# Substitutions in a minibinder against Protein salivary glands marred

The target is Protein salivary glands marred, from Endopterygota.

Target sequence: MADNVFKSHDIGLRAQKKILSRMATKNIAKTFIDGTTASLLDNLYRLCKMHTGNKAKAEKLIKNIIKIVIKIGVLHRNNQFSDEELQKAELFKRKFQNTQLSIISFYEVDFTFDLPYLQKSIAESQVALKSIVQPHLTEKSLGRIDEVFDFFGEEALLETAFRPDSPYREVMGKIVADINAAMETGDI

Starting binder: QSIAEIAEEIVEKFIKEEDFTEGEKEELKILIKGIKKLEKEIPSPIEYSEILIKAVRELLKNPKYRNTSMYHLLNILLFVFRFELEEEIKKAQ

Here is the predicted structure of the unmutated complex.
């Protein structure tokens, strides 16, 4: 019950309001976090809270994702990425889609779960993302990317999430459904 | 709220919450003063926004801003000025 009141759209609005309310514009928040992305972030929050037992840590992780998405979105809309970086964005999109497909497959066919493969796939997506944004973001923002990817690539989380009797089974099912709905957006 | 007031508010809040050098803070003060002066000289909101957008784009070409909080702030200002321009164009239609 308490987990169902968490709304990533509202957190996105609050995070964007902290960054963007200094900016006095009310509707920019909806530009970067759509309904499908908000559902995925809500379910990722629930997974993080279940795994850590720590509401504050889960909120911080999701806020870091939202801040990263907003910063990348602003840069993209301002045409700050070079043609070379846009080509790297296509590589990132492909690597991230492969990670998403692996997550879906391991959820649906549990005996195929391969931890080293998934960890490598997640790490490759992380490297690809950083190759695009490293010339643009501060060291602090790059560190937030690392914190997000390190959390979701951790052995304890992945082993627990994908085993047959997973206590996370319900939230993983929602995450998989959200990934299927959101694969066309491509961004974190 | 005018575009100049929005820009000043954004800059003041960023200075409080992000790490800026004293030189960067002085640069921002000069920028805001110029934005306010230009508002008095260019009464058309569309023309004013277009000038601000062009100016910030020129600033962003300078590689000294890459990987700094200033780069992020200038990109936020550019995004906001472009958003305000689109809103002003819609009003004129």
């Amino acid at each position: 019950m308490a987990d169902n009141v968490f709304k990533s759209h509202d957190i996105g609005l609050r995070a964007q309001k902290k960054i963007l309310s200094r900016m006095a514009t009310k509707n920019i928040a909806k530009t970067f976090i759509d309904g499908t992305t908000a559902s995925l972030l809500d379910n990722l929050y629930r997974l993080c809270k279940m795994h850590t037992g720590n509401k504050a840590k889960a909120e911080k992780l999701i806020k870091n994702i939202i801040k990263i998405v907003i910063k990348i979105g602003v840069l993209h809309r301002n045409n700050q990425f070079s043609d070379e970086e846009l080509q790297k964005a296509e590589l990132f999109k492909r690597k991230f889609q492969n990670t998403q497909l692996s997550i879906i497959s391991f959820y649906e066919v549990d005996f195929t779960f391969d931890l080293p493969y998934l960890q490598k796939s997640i790490a490759e997506s992380q490297v690809a993302l950083k190759s695009i944004v490293q010339p643009h973001l501060t060291e602090k923002s790059l560190g937030r990317i690392d914190e997000v990817f390190d959390f979701f690539g951790e052995e304890a989380l992945l082993e627990t999430a994908f085993r047959p009797d997973s206590p996370y089974r319900e939230v993983m099912g929602k995450i998989v459904a959200d990934i299927n709905a959101a694969m066309e957006t491509g961004d974190i | 709220q005018s575009i100049a007031e929005i820009a000043e508010e954004i800059v003041e809040k960023f200075i409080k919450e992000e790490d800026f050098t004293e030189g960067e803070k002085e640069e921002l003060k000069i920028l805001i003063k110029g934005i306010k002066k230009l508002e008095k000289e260019i009464p058309s909101p569309i023309e004013y926004s277009e000038i601000l957008i062009k100016a910030v784009r020129e600033l962003l070409k300078n590689p000294k801003y890459r990987n700094t909080s200033m780069y992020h702030l200038l990109n936020i200002l550019l995004f906001v000025f472009r958003f305000e321009l689109e809103e002003e164009i819609k009003k004129a239609q």

All structures here are computer models, and every effect on binding is predicted from them rather than measured.

## Histidine in place of Arg66, valine in place of Leu78

The binder's loop residue Arg66 grazes target Pro135 and His136, while Leu78 in helix 4 rests on target Asn78. How do histidine and valine fare here?

The mutant ranks worse than the start, which remains the running best. It yields no reliable bound model, and neither substitution can be blamed individually.

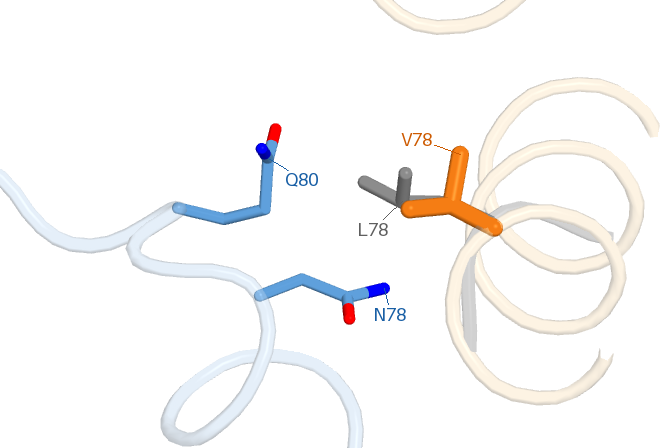
Valine (orange) in place of Leu78 (gray), with target Asn78 and Gln80 (blue). The close-ups each come from a single predicted structure, whose polar contacts are dashed; the text follows the consensus of the predictions, so the two can differ.

## Asparagine in place of Glu18

Binder Glu18, in a loop, has no stable target contact. Does neutral asparagine change anything?

The substitution is predicted to be tolerated but is not kept. Asparagine also finds no steady partner, which may explain this, although the binder shifts and its Lys13 and Glu17 reach target Ala24.

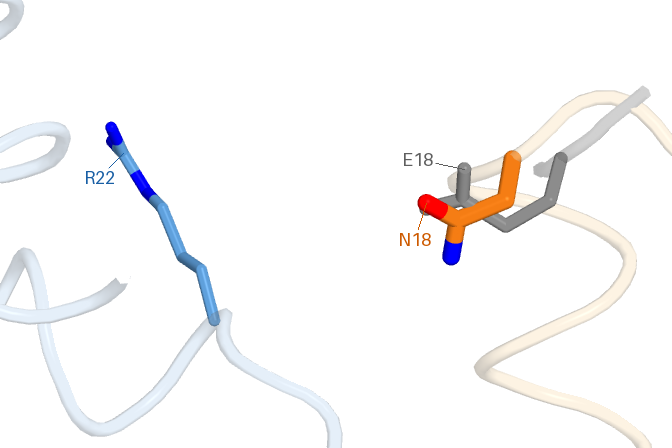
Asparagine in place of Glu18, with target Arg22.

## Asparagine in place of Lys13

In binder helix 1, Lys13 brushes target Ser21 and Arg22. What does the shorter asparagine do?

It ranks about the same, so the start stands. Asn13 lies against target Arg22 and hydrogen-bonds to its backbone, while binder Glu18 gains salt bridges to target Lys71 and Arg144. The contacts do not explain why no benefit follows.

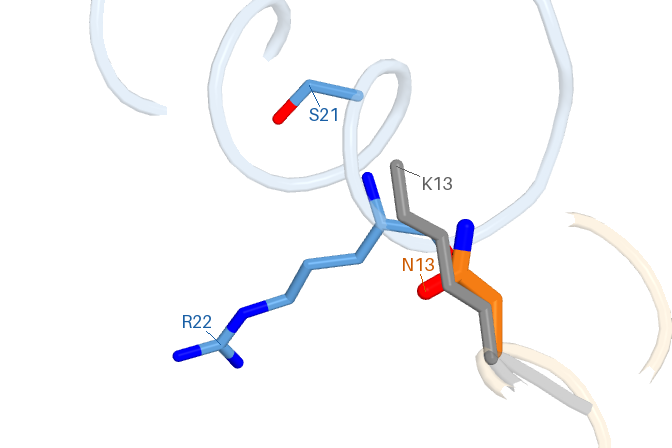
Asparagine in place of Lys13, with target Ser21 and Arg22 and the old binder overlaid on the new pose.

## Aspartate in place of Glu9, methionine in place of Asn67

Binder Glu9 in helix 1 skims target Ser21 and Arg22. The binder's loop residue Asn67 touches target Pro135 and hydrogen-bonds to the backbone of Gln134 and Leu137. Can aspartate and methionine stand in?

The pair is predicted to be severely damaging and is dropped. No dependable pose emerges. Methionine's inability to replace the amide's hydrogen bonds is a plausible cause, though aspartate may contribute.

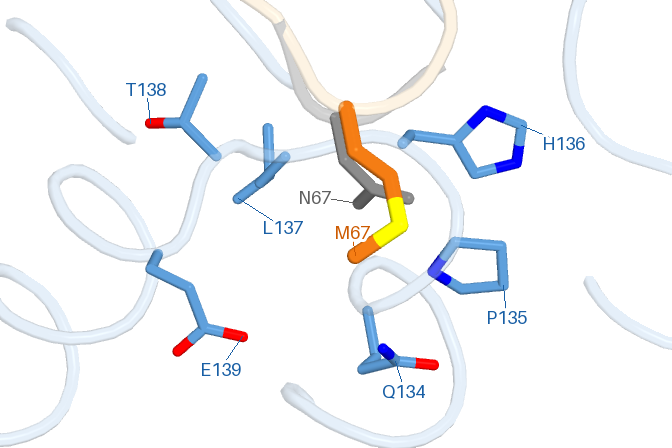
Methionine in place of Asn67, with target Gln134 through Glu139.

## Tyrosine in place of Lys13

What if binder Lys13, only lightly touching target Ser21 and Arg22, becomes tyrosine?

The ranking hardly moves, and lysine stays. The ring settles against target Lys18 and Ile19, but contacts from this position seem to matter little.

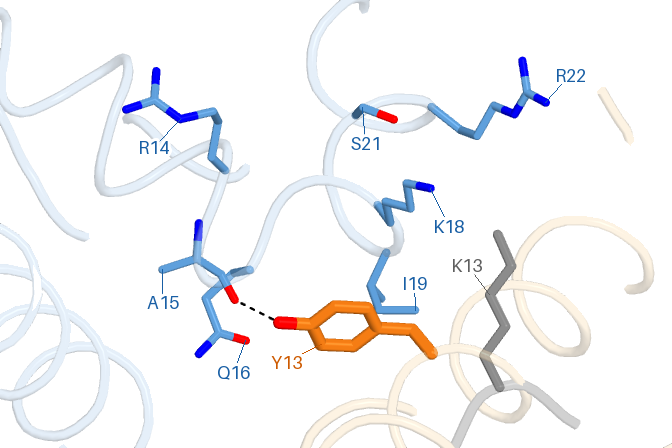
Tyrosine in place of Lys13, with target residues including Lys18, Ile19, Ser21 and Arg22.

## Tryptophan in place of Arg66, threonine in place of Tyr71

Binder Arg66 grazes target Pro135 and His136. Tyr71, in binder helix 4, lies against target Leu75 and His136 and hydrogen-bonds to Gln80 and His136. What follows from tryptophan and threonine?

This mutant ranks far worse and is discarded. It cannot be placed reliably on the target. Threonine is probably too short for tyrosine's contacts, though tryptophan's effect is not separated.

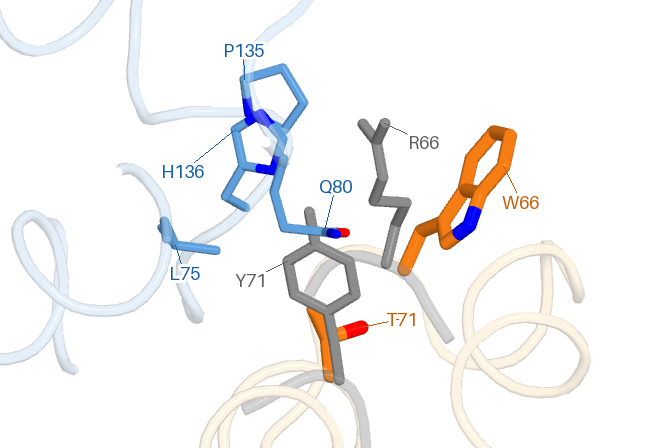
Threonine in place of Tyr71 and tryptophan in place of Arg66, with target Leu75, Gln80, Pro135 and His136.

## Alanine in place of Ser69

Ser69, in binder helix 4, just reaches target Thr138. How does alanine compare?

Alanine is predicted to be tolerated, leaving the start as the running best. It keeps the same faint contact, suggesting that the hydroxyl is dispensable.

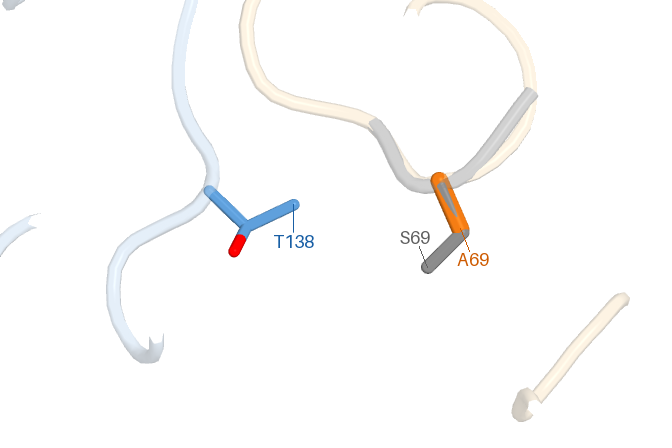
Alanine in place of Ser69, with target Thr138.

## Glutamate in place of His72

His72, in binder helix 4, leans on target Lys71. What does glutamate do there?

It is predicted to be strongly advantageous, and this mutant becomes the running best. Glu72 forms a salt bridge with target Lys71, touches Leu137 and hydrogen-bonds to Ser141 and Thr138, including the latter's backbone. A carboxylate likely suits this cluster of positive charge and hydrogen-bond donors. The binder also shifts, pairing its Glu17 with target Lys67.

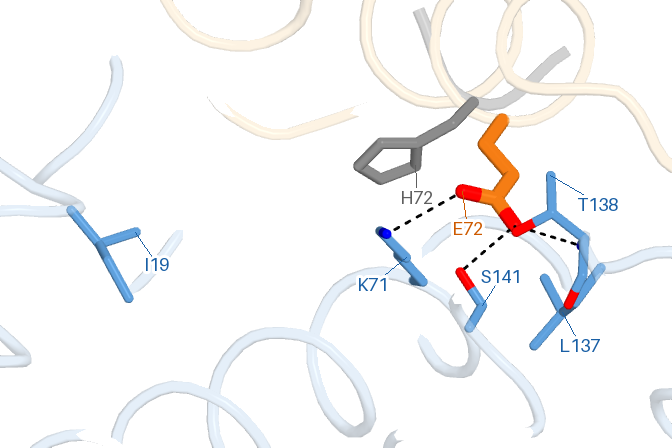
Glutamate in place of His72, with target Ile19, Lys71, Leu137, Thr138 and Ser141.

## Tyrosine in place of Asn67

Binder Asn67 now hydrogen-bonds to the target backbone at Gln134 and Leu137 and, through its own backbone, at His136. Does tyrosine suit this loop?

The mutant ranks worse, so asparagine stays. Tyr67 rests on target Pro135 without those bonds, perhaps because its bulky ring holds the loop away.

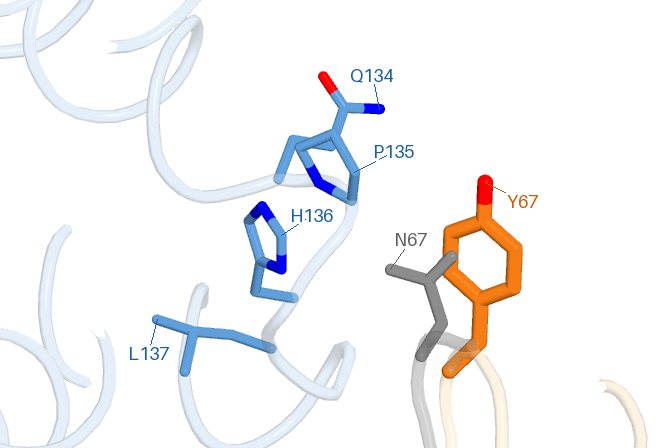
Tyrosine in place of Asn67, with target Gln134 through Leu137.

## Lysine in place of Ile10

Ile10, in binder helix 1, scarcely meets target Thr25. Does lysine suit this spot?

Lysine ranks better and joins Glu72 in the running best. It contacts target Ala24 and hydrogen-bonds to its backbone, a bond that isoleucine's side chain cannot make and that may explain the gain. Binder Glu18 also pairs with target Lys67.

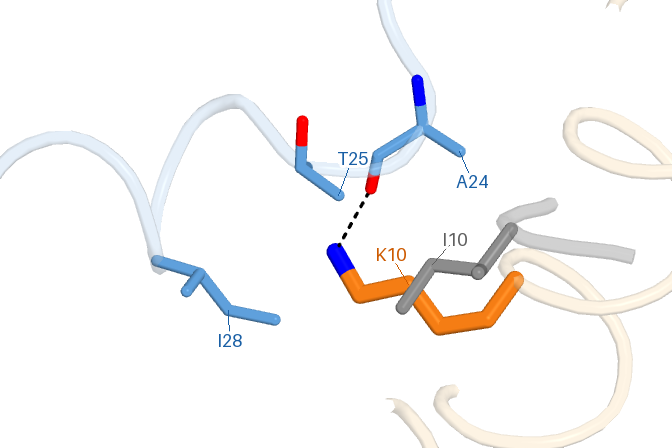
Lysine in place of Ile10, with target Ala24, Thr25 and Ile28.

## Tyrosine in place of Lys13, alongside Lys10 and Glu72

Binder Lys13 now sits against target Ala24. How does tyrosine fare in this setting?

Again it is predicted to be tolerated and is not kept. Tyr13 meets target Arg22 and Met23, while binder Lys10 trades its bond to target Ala24 for the backbone of Ser21 and Arg22, apparently an even exchange.

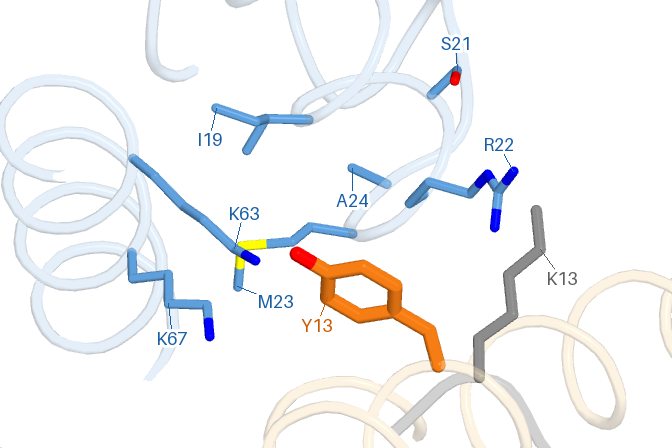
Tyrosine in place of Lys13, with target residues including Ser21 through Ala24.

## Tyrosine in place of Phe14, leucine in place of Gly34

Binder Phe14 in helix 1 contacts target Ala24 and Lys71, whereas binder Gly34 in helix 2 has no lasting target contact. What do tyrosine and leucine bring?

Together they are predicted to be advantageous, and both enter the running best. Tyr14 keeps the ring's contacts and adds a hydrogen bond to target Lys71. Leu34 stays off the interface but might steady its helix. Either could be responsible.

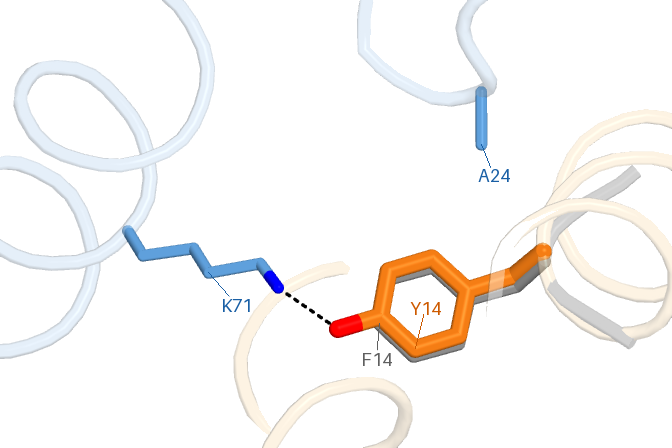
Tyrosine in place of Phe14, with target Ala24 and Lys71.

## Lysine in place of Asn67

Binder Asn67 touches target Pro135 and bonds to the backbone of Gln134, His136 and Leu137. What happens with lysine?

It ranks about level, and the running best is unchanged. Lys67 preserves these contacts, presses against target Leu137 and adds a salt bridge to Glu139. Keeping the backbone bonds seems to matter more than adding a charge pair.

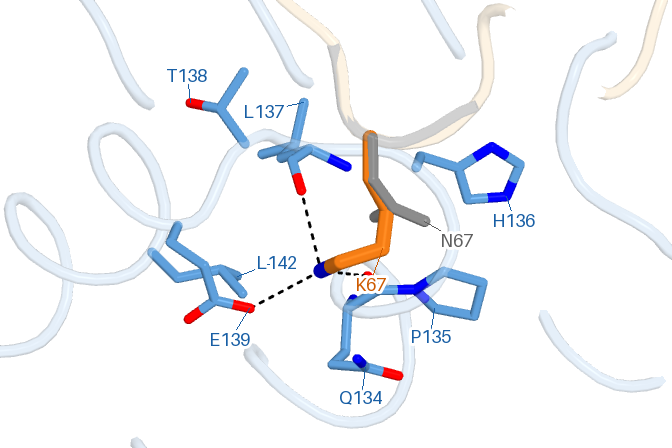
Lysine in place of Asn67, with target Gln134 through Glu139 and Leu142.

## Arginine in place of Lys10, leucine in place of Glu72

Binder Lys10 bonds to the backbone of target Ala24, and binder Glu72 engages target Lys71, Leu137, Thr138 and Ser141. How do arginine and leucine compare?

The mutant ranks far worse and is set aside. Leu72 retains only nonpolar contact with target Lys71, Arg10 switches to the backbone of target Lys18, and binder Tyr14 loses its hydrogen bond. Losing glutamate's polar network is a likely cause, though arginine may share responsibility.

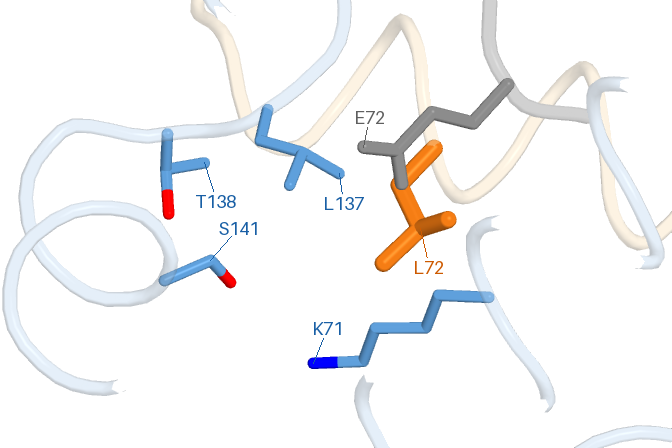
Leucine in place of Glu72, with target Lys71, Leu137, Thr138 and Ser141.

## Histidine in place of Tyr71

Binder Tyr71 nestles against target Leu75 and His136, hydrogen-bonding to Gln80 and His136. Can histidine, another polar ring, serve?

Histidine is predicted to be severely damaging, so tyrosine stays. There is no trustworthy pose to inspect, but the smaller ring probably cannot span the same partners.

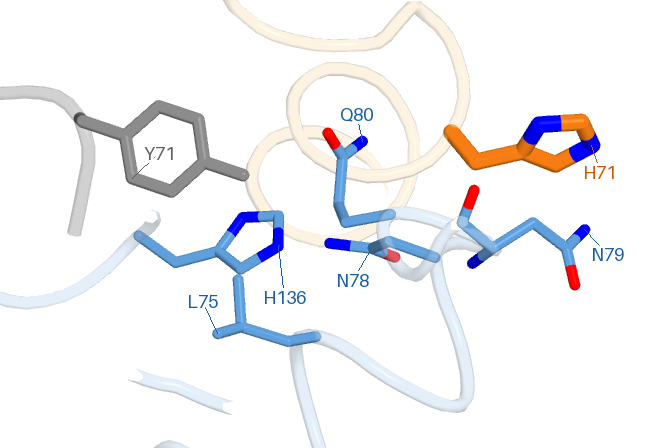
Histidine in place of Tyr71, overlaid on the earlier pose, with target Leu75, Asn78, Asn79, Gln80 and His136.

## The overall design and the target's preferences

The best design ranks far better than the start. It carries lysine in place of Ile10, tyrosine in place of Phe14, leucine in place of Gly34 and glutamate in place of His72.

Final binder: QSIAEIAEEKVEKYIKEEDFTEGEKEELKILIKLIKKLEKEIPSPIEYSEILIKAVRELLKNPKYRNTSMYELLNILLFVFRFELEEEIKKAQ

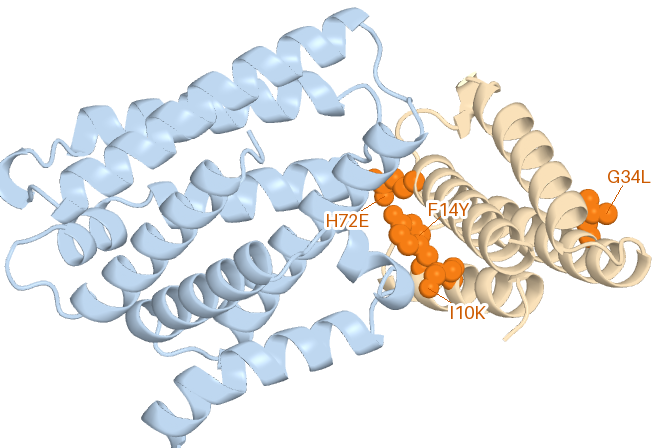
The final complex, with the target pale blue, the binder pale orange and side chains differing from the start as orange spheres.

In binder helix 4, the predictions favor tyrosine at 71, spanning target Leu75, Gln80 and His136, and glutamate at 72, facing target Lys71, Thr138 and Ser141. Binder Phe79 covers a largely hydrophobic patch, and binder Asn75 and Arg82 hydrogen-bond to target Asn78, though these positions are untested.

Elsewhere in the binder, the predictions favor hydrogen-bond donors that reach the target backbone: asparagine or lysine at 67, and lysine at 10. Tyr14 and Leu34 are favored as a pair, while positions 13 and 69 appear permissive. The models argue against a smaller residue at 71, tyrosine at 67 and, less certainly, methionine at 67 or leucine at 72.